# Minibinder variants against an Enterococcaceae AAA family ATPase

The target is an AAA family ATPase from Enterococcaceae, possibly a single domain of it. Its site spans helices, strands and loops, with hydrophobic patches set among several lysines.

Target sequence: MIYSAKKIFVCGIHGVGKTSFIKNSDSLQAYTKYTCSELIKNYSGQEFKFKKIDNLSNNQDILLDAVNYYVNEEMVLLDGHVVLFNKEKKIEIIDISIFKCLSIEYIIFLQADPKIIFERLVKRDGGTWLTLDLIEEAQNIEREKVIEYSKSLKINCDIYTWDQLESVFNRKVFSFNL

Starting minibinder, 77 residues: MTDEERLDAYMDHIARLTMFDQEDGFEAAVDMAREYISDPEAQYNAALSIGERVFDAEENPEGAEAFAQRVYDALRQ

Structure prediction before any mutation:
């Protein structure tokens, strides 16, 4: 019998430092990490190759199919976002029903100063399509939604500010009641 | 749906993936071009089309060309 994996959802805008936060969280080291964008990439490449192009305009449905296809552990870390962007570069929000389908049981939200996020993206990627204003807006909306969703689903949501990576990277050990 | 319409829809998908994660989008663009396009100029133009969907010409005027060149260079390796 195959069960849907339970998820510890680690979210925050691209560039916020999710990878380094996870590395500094000893209690999270036991779990296999999956990244939503990588799952979508691998699954959609497979679907296109075999001429099964359904819902290519809807990353939320592709994510559900990809998780069901690739993820088979009992509990995993899922690195992702509640806020997405559509073709017109407008904010889309992952529906709460998708959260239920993913079996998310714990939310960890990371935030940082939008200027720091922007600088990290430019440094790491050589540039970014995101504007400072859009980073700020998307982060604020995502924070509000993770709070709203955690209350609706009656699950824990921990919020951490993870800016000034080197100076904030000060040996805080995070412990999660999973 | 025609093969051209399918490819265009997949390019839209790659553009959205690139907006999520530029490395994942770059890898998908290289894979798509390598698998389905043999002409080097056509490979560059497909990557440019994806880049133009991702990088706003006003806010980031060189972004689409940089993306296309990066994909093109990867295909020559």
């Amino acid at each position: 019998m195959i069960y849907s994996a339970k998820k510890i959802f680690v979210c925050g805008i691209h560039g916020v430092g999710k990878t380094s936060f996870i590395k500094n969280s000893d209690s999270l080291q036991a779990y296999t990490k999956y990244t939503c964008s990588e799952l979508i990439k691998n699954y959609s490449g497979q679907e296109f190759k075999f001429k099964k192009i359904d819902n290519l305009s809807n990353n939320q449905d592709i994510l559900l199919d990809a998780v069901n296809y690739y993820v088979n552990e009992e509990m995993v870390l899922l690195d992702g976002h509640v806020v997405l962007f559509n073709k017109e570069k407008k904010i889309e929000i992952i529906d709460i029903s998708i959260f239920k389908c993913l079996s998310i049981e714990y939310i960890i939200f990371l935030q940082a100063d939008p200027k720091i996020i922007f600088e990290r993206l430019v440094k790491r990627d050589g540039g970014t399509w995101l504007t400072l204003d859009l980073i700020e807006e998307a982060q604020n909306i995502e924070r509000e939604k993770v709070i709203e969703y955690s209350k609706s689903l009656k699950i824990n949501c921990d919020i951490y500010t993870w800016d000034q990576l080197e100076s904030v990277f000060n040996r805080k050990v995070f412990s999660f009641n999973l | 749906m025609t093969d051209e319409e399918r490819l265009d829809a997949y390019m839209d998908h790659i553009a959205r993936l690139t907006m999520f994660d530029q490395e994942d989008g770059f890898e998908a663009a290289v894979d798509m071009a390598r698998e389905y396009i043999s002409d080097p100029e056509a490979q560059y133009n497909a990557a440019l089309s994806i880049g133009e969907r991702v990088f706003d010409a006003e806010e980031n005027p060189e972004g689409a060309e940089a993306f296309a060149q990066r994909v093109y260079d990867a295909l020559r390796q």

All structures and changes in binding here come from computation, and none has been measured experimentally. Each mutant is built from and compared with the baseline, the best design so far, beginning with the starting minibinder.

## 1. Met19 to Ile

Changing Met19 to Ile is predicted to be harmful. In the binder's first helix, methionine rests against target Lys89 and Trp129, and its backbone hydrogen-bonds to Trp129. The mutant cannot be placed reliably, so a poor fit of branched isoleucine is only a guess. Met19 stays.

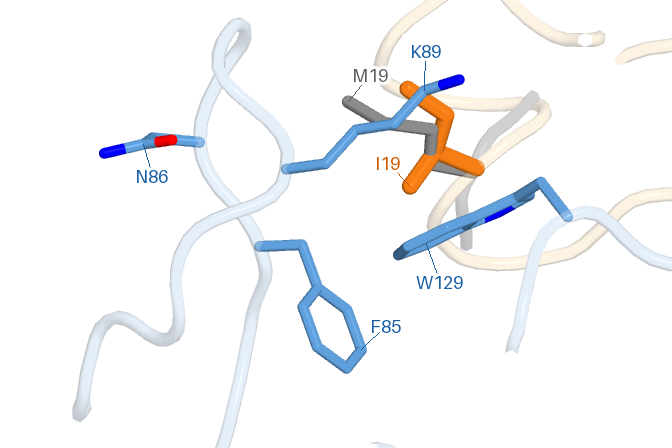
Met19 to Ile near target Lys89 and Trp129, with the old side chain gray, the new one orange and target residues blue. Throughout, dashed lines are the polar contacts of just the one model drawn; the description keeps to bonds found in a majority of the models.

## 2. Arg16 to Lys

With Arg16 to Lys, also in helix 1, predicted affinity is lower. Arginine hydrogen-bonds to the backbone of target Leu56, while the mutant's binding mode is uncertain. Lysine keeps the positive charge, which suggests that charge alone is insufficient here. The baseline stands.

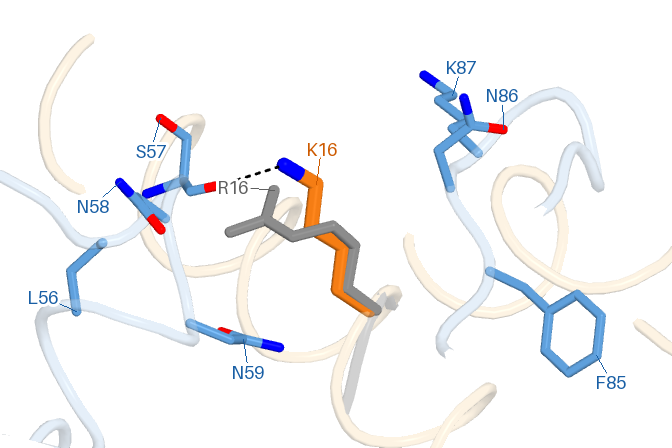
Arg16 to Lys beside target Leu56, Asn59 and Asn86.

## 3. Arg6 to Glu, Met19 to Val, Phe55 to Trp

This triple mutant underperforms in silico and is dropped. In the baseline, Arg6 in helix 1 contacts target Phe48, Lys51 and Ile53, while Met19 and helix 3's Phe55 both meet target Trp129. Glutamate might relieve repulsion from Lys51, but no dependable complex emerges, and no single mutation can be blamed.

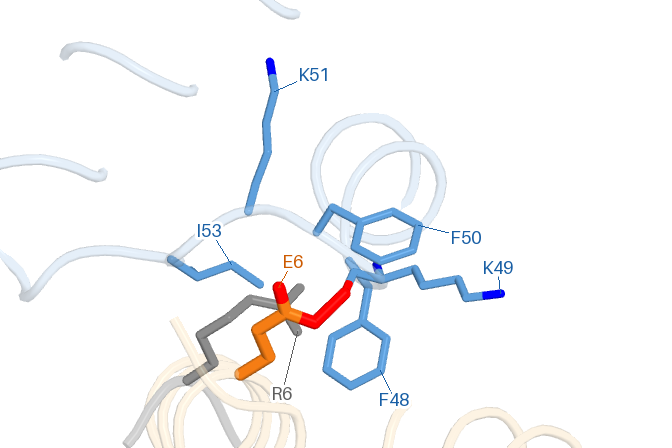
Arg6 to Glu with target Phe48, Lys51 and Ile53.

## 4. Asp24 to Val

The Asp24 to Val mutant is expected to be a far stronger binder. Aspartate, in helix 2, forms a salt bridge with target Lys41 and hydrogen bonds with Ser37 and the Glu38 backbone. Valine simply packs against the same residues, perhaps sparing the cost of burying an acid near Glu38.

Elsewhere, binder Asp21 gains a hydrogen bond to target Ser37, Leu7 reaches target Phe48, and Glu35 pairs with target Lys49. This mutant becomes the baseline.

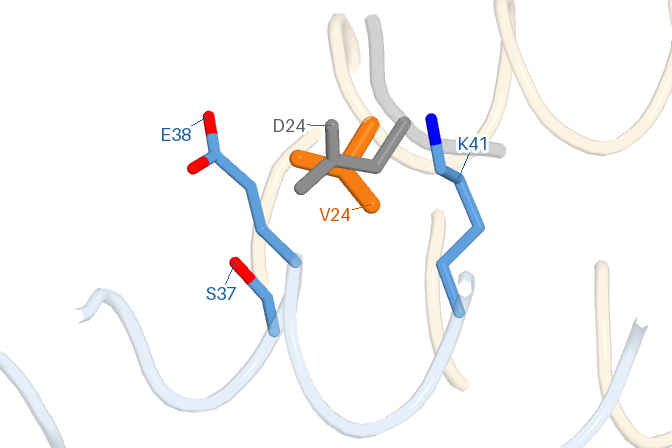
Asp24 to Val against target Ser37, Glu38 and Lys41.

## 5. Phe20 to Asn

Predicted binding is stronger with Phe20 to Asn, at the end of helix 1. Both side chains lie against target Leu84, but asparagine also hydrogen-bonds to the Phe85 backbone, while a backbone bond to target His14 disappears. A small amide may suit this strand's available backbone better than a ring does. Asn20 is carried forward.

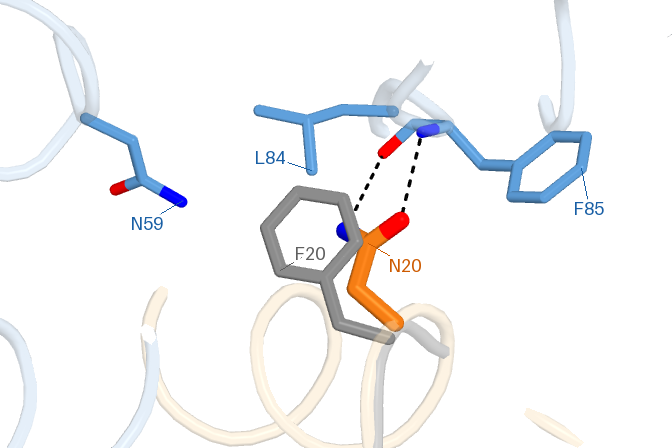
Phe20 to Asn near target Asn59, Leu84 and Phe85.

## 6. Met19 to Trp

Predicted affinity is far lower for Met19 to Trp. Tryptophan keeps the contacts with target Trp129 but leans on Asn86 and Lys87 instead of Lys89. Binder Val54 loses its hold on target Lys89 and Trp129, suggesting that the bulky ring displaces helix 3. Methionine is retained.

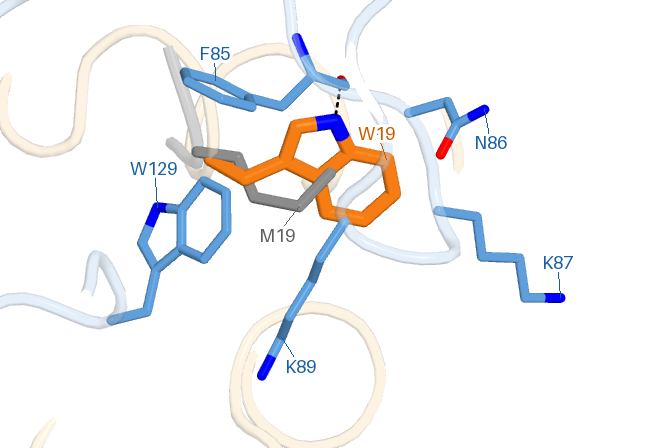
Met19 to Trp among target Asn86, Lys87, Lys89 and Trp129.

## 7. Val24 to Lys, Glu27 to Ile, Asp56 to Asn

Together, these mutations are predicted to be very harmful, and none is kept. Binder Val24 and Glu27 in helix 2 both engage target Lys41, Glu27 through a salt bridge, while loop residue Asp56 only grazes target Lys89. Adding a positive charge near Lys41 while removing its partner could cause repulsion, but the mutant's placement is unresolved and the effects cannot be separated.

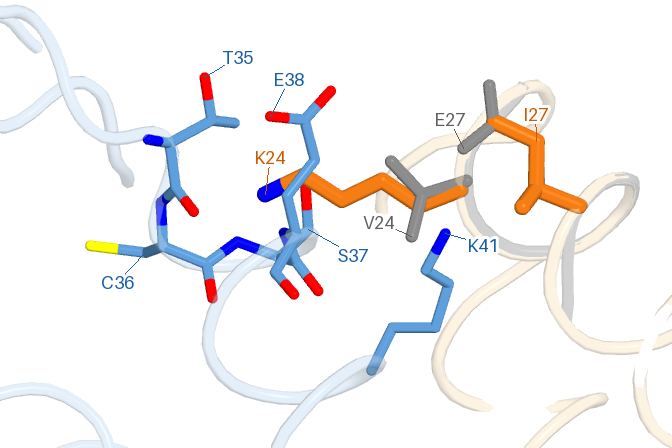
Val24 to Lys and Glu27 to Ile, laid onto the earlier design's pose, near target Ser37, Glu38 and Lys41.

## 8. Tyr10 to Asn

Tyr10 to Asn underperforms badly in silico. From helix 1, tyrosine spans target Phe48 and Leu56, whereas asparagine reaches only Phe48. Binder His13 also loses hydrogen bonds to target Leu56 and Asn59. New salt bridges elsewhere apparently cannot replace a ring covering this hydrophobic patch, and Tyr10 stays.

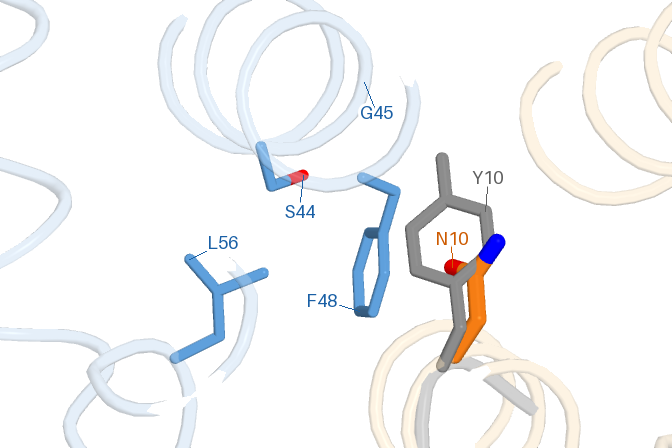
Tyr10 to Asn with target Phe48 and Leu56.

## 9. Leu17 to Asp

A much weaker binder is expected from Leu17 to Asp. Leucine, in helix 1, nestles against target Ile40 and Lys41, which aspartate merely brushes, forming no salt bridge. The short, charged side chain probably sacrifices nonpolar packing and is costly to strip of water. The baseline keeps leucine.

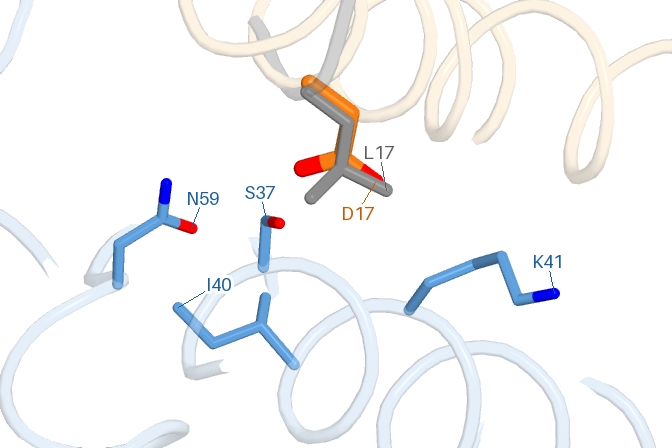
Leu17 to Asp beside target Ile40, Lys41 and Asn59.

## 10. Gln22 to Phe

Gln22 to Phe, at the start of helix 2, is predicted to be harmless, with no clear gain. Both residues contact target Asp125. Glutamine's hydrogen bond to the Asp125 backbone gives way to one from the binder's backbone to target His14, possibly an even trade. The mutation is not adopted.

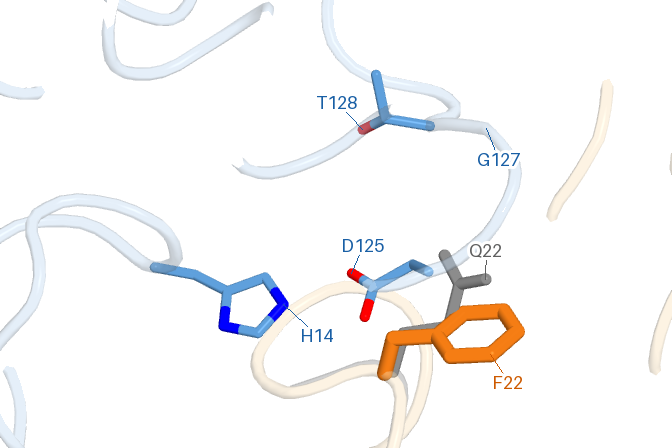
Gln22 to Phe near target His14 and Asp125.

## 11. Gln22 to His

Predicted affinity is about the same with Gln22 to His. Like phenylalanine, histidine stays against target Asp125, loses the hydrogen bond there, and bonds to target His14 through its backbone. The ring's polarity seems to matter little. Gln22 remains.

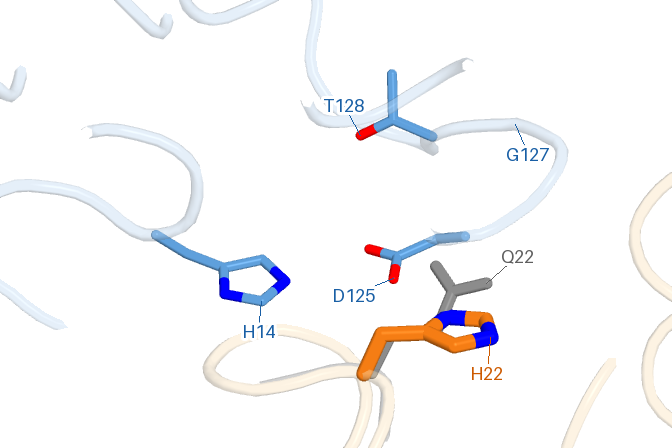
Gln22 to His with target His14, Asp125 and Gly127.

## 12. Arg6 to Leu, Leu17 to Val, Val24 to Leu

For this combination, predicted binding is far weaker. Leucine cannot reproduce the side-chain hydrogen bond from Arg6 to the backbone of target Phe48, and the other mutations resize side chains that sit against target Lys41. Without a trustworthy model of the complex, the cause remains open. All three are discarded.

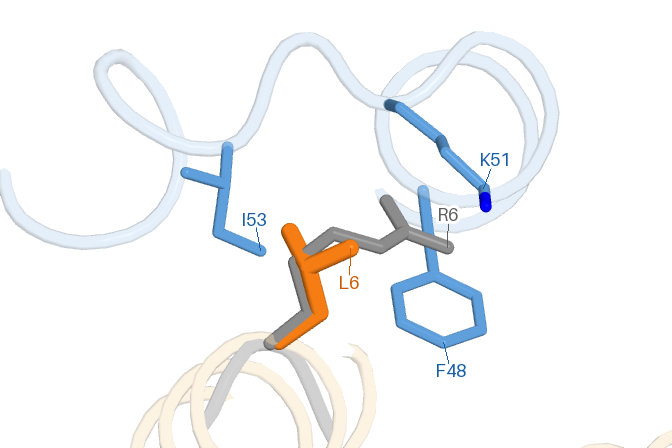
Arg6 to Leu beside target Phe48, Lys51 and Ile53.

## 13. Arg16 to Trp, Asp56 to Gly, Gly63 to Leu

This triple mutant outperforms the baseline in silico and replaces it. Trp16 gives up arginine's bond to target Leu56, but lies against Ile40, Asn59, Leu84 and Asn86 and hydrogen-bonds to the Phe85 backbone. Gly56, like aspartate, hardly reaches target Lys89. Leu63 in helix 4 skims target Gly126 to Thr128, where glycine has no lasting contact.

Binder Tyr10 and His13 lose some contacts, while Arg53 gains a backbone bond to target Lys89. Tryptophan's broad packing is a plausible contributor, but no mutant isolates it.

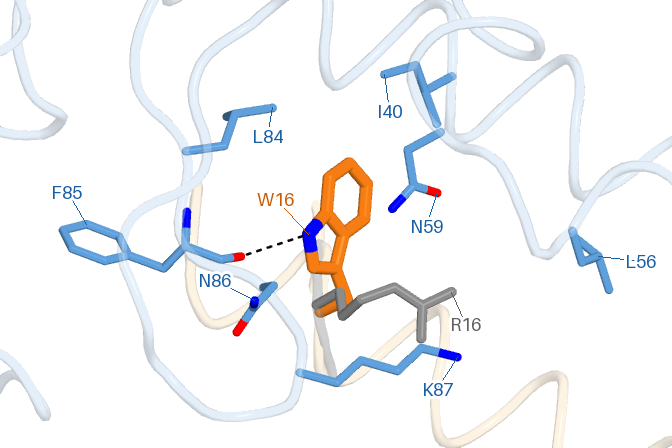
Arg16 to Trp among target Ile40, Asn59, Leu84, Phe85 and Asn86.

## 14. Gln22 to Tyr

Gln22 to Tyr leaves predicted binding essentially unchanged. Tyrosine preserves the contact with target Asp125 and adds a backbone hydrogen bond to His14, while binder Asp21 loses its packing on that histidine. These shifts may offset each other. The baseline stands.

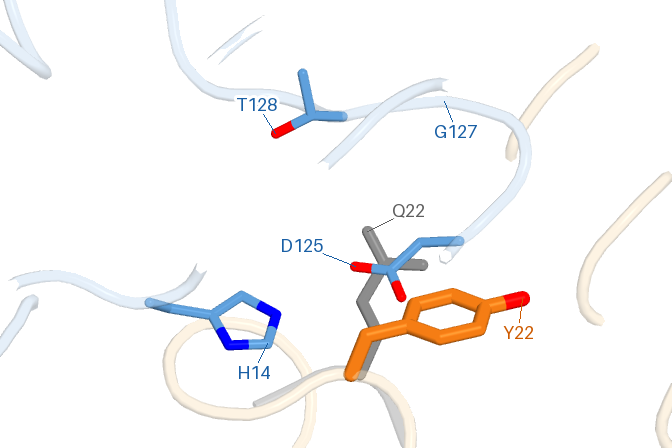
Gln22 to Tyr near target His14 and Asp125.

## 15. Gln22 to Gly

The Gln22 to Gly mutant roughly matches the baseline in silico. Glycine loses the contact with target Asp125 and scarcely meets His14. Binder Phe55 leaves target Thr128 and Trp129, while Tyr10 regains target Leu56 and Asp12 pairs with target Lys87. The side chain at position 22 appears dispensable, but the mutation is not kept.

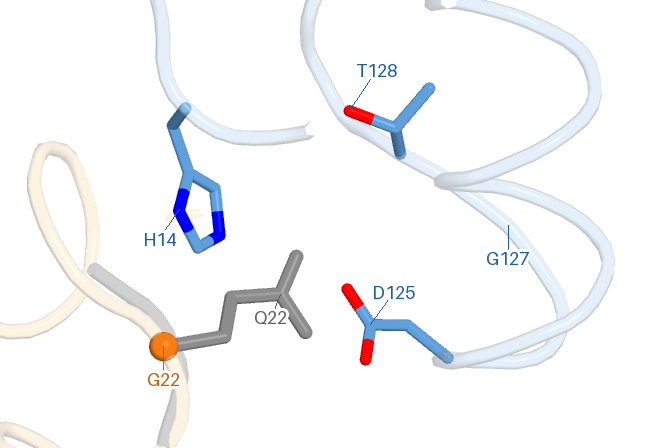
Gln22 to Gly with target His14, Asp125 and Thr128.

## The best design and what the target favors

Mutant 13 is the best overall, with far stronger predicted binding than the start and a confidently modelled interface. It carries Arg16 to Trp, Phe20 to Asn, Asp24 to Val, Asp56 to Gly and Gly63 to Leu.

Final sequence: MTDEERLDAYMDHIAWLTMNDQEVGFEAAVDMAREYISDPEAQYNAALSIGERVFGAEENPELAEAFAQRVYDALRQ

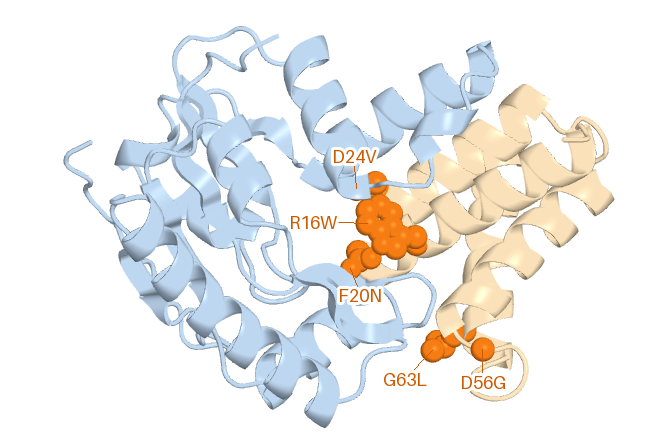
The final complex, with the target pale blue, the binder pale orange and side chains that differ from the start as orange spheres.

Helix 1 carries much of the modelled interface. There the predictions favor an aromatic ring at binder position 10 against target Phe48, leucine at 17 against target Ile40 and Lys41, and flexible, unbranched methionine at 19 beside target Trp129. They also favor a small amide at 20 that bonds to the backbone of target Phe85. Tryptophan at 16 reaches the same backbone, though it is supported only together with Gly56 and Leu63. In helix 2, the largest predicted gain comes from small, nonpolar valine at 24, while position 22 tolerates both glycine and aromatic rings.

The predictions argue against aspartate at 17 or 24, asparagine at 10, lysine at 16, and branched or bulky replacements at 19. Despite the site's many lysines, they favor close nonpolar packing and hydrogen bonds to the target's backbone over acids placed within the packed interface.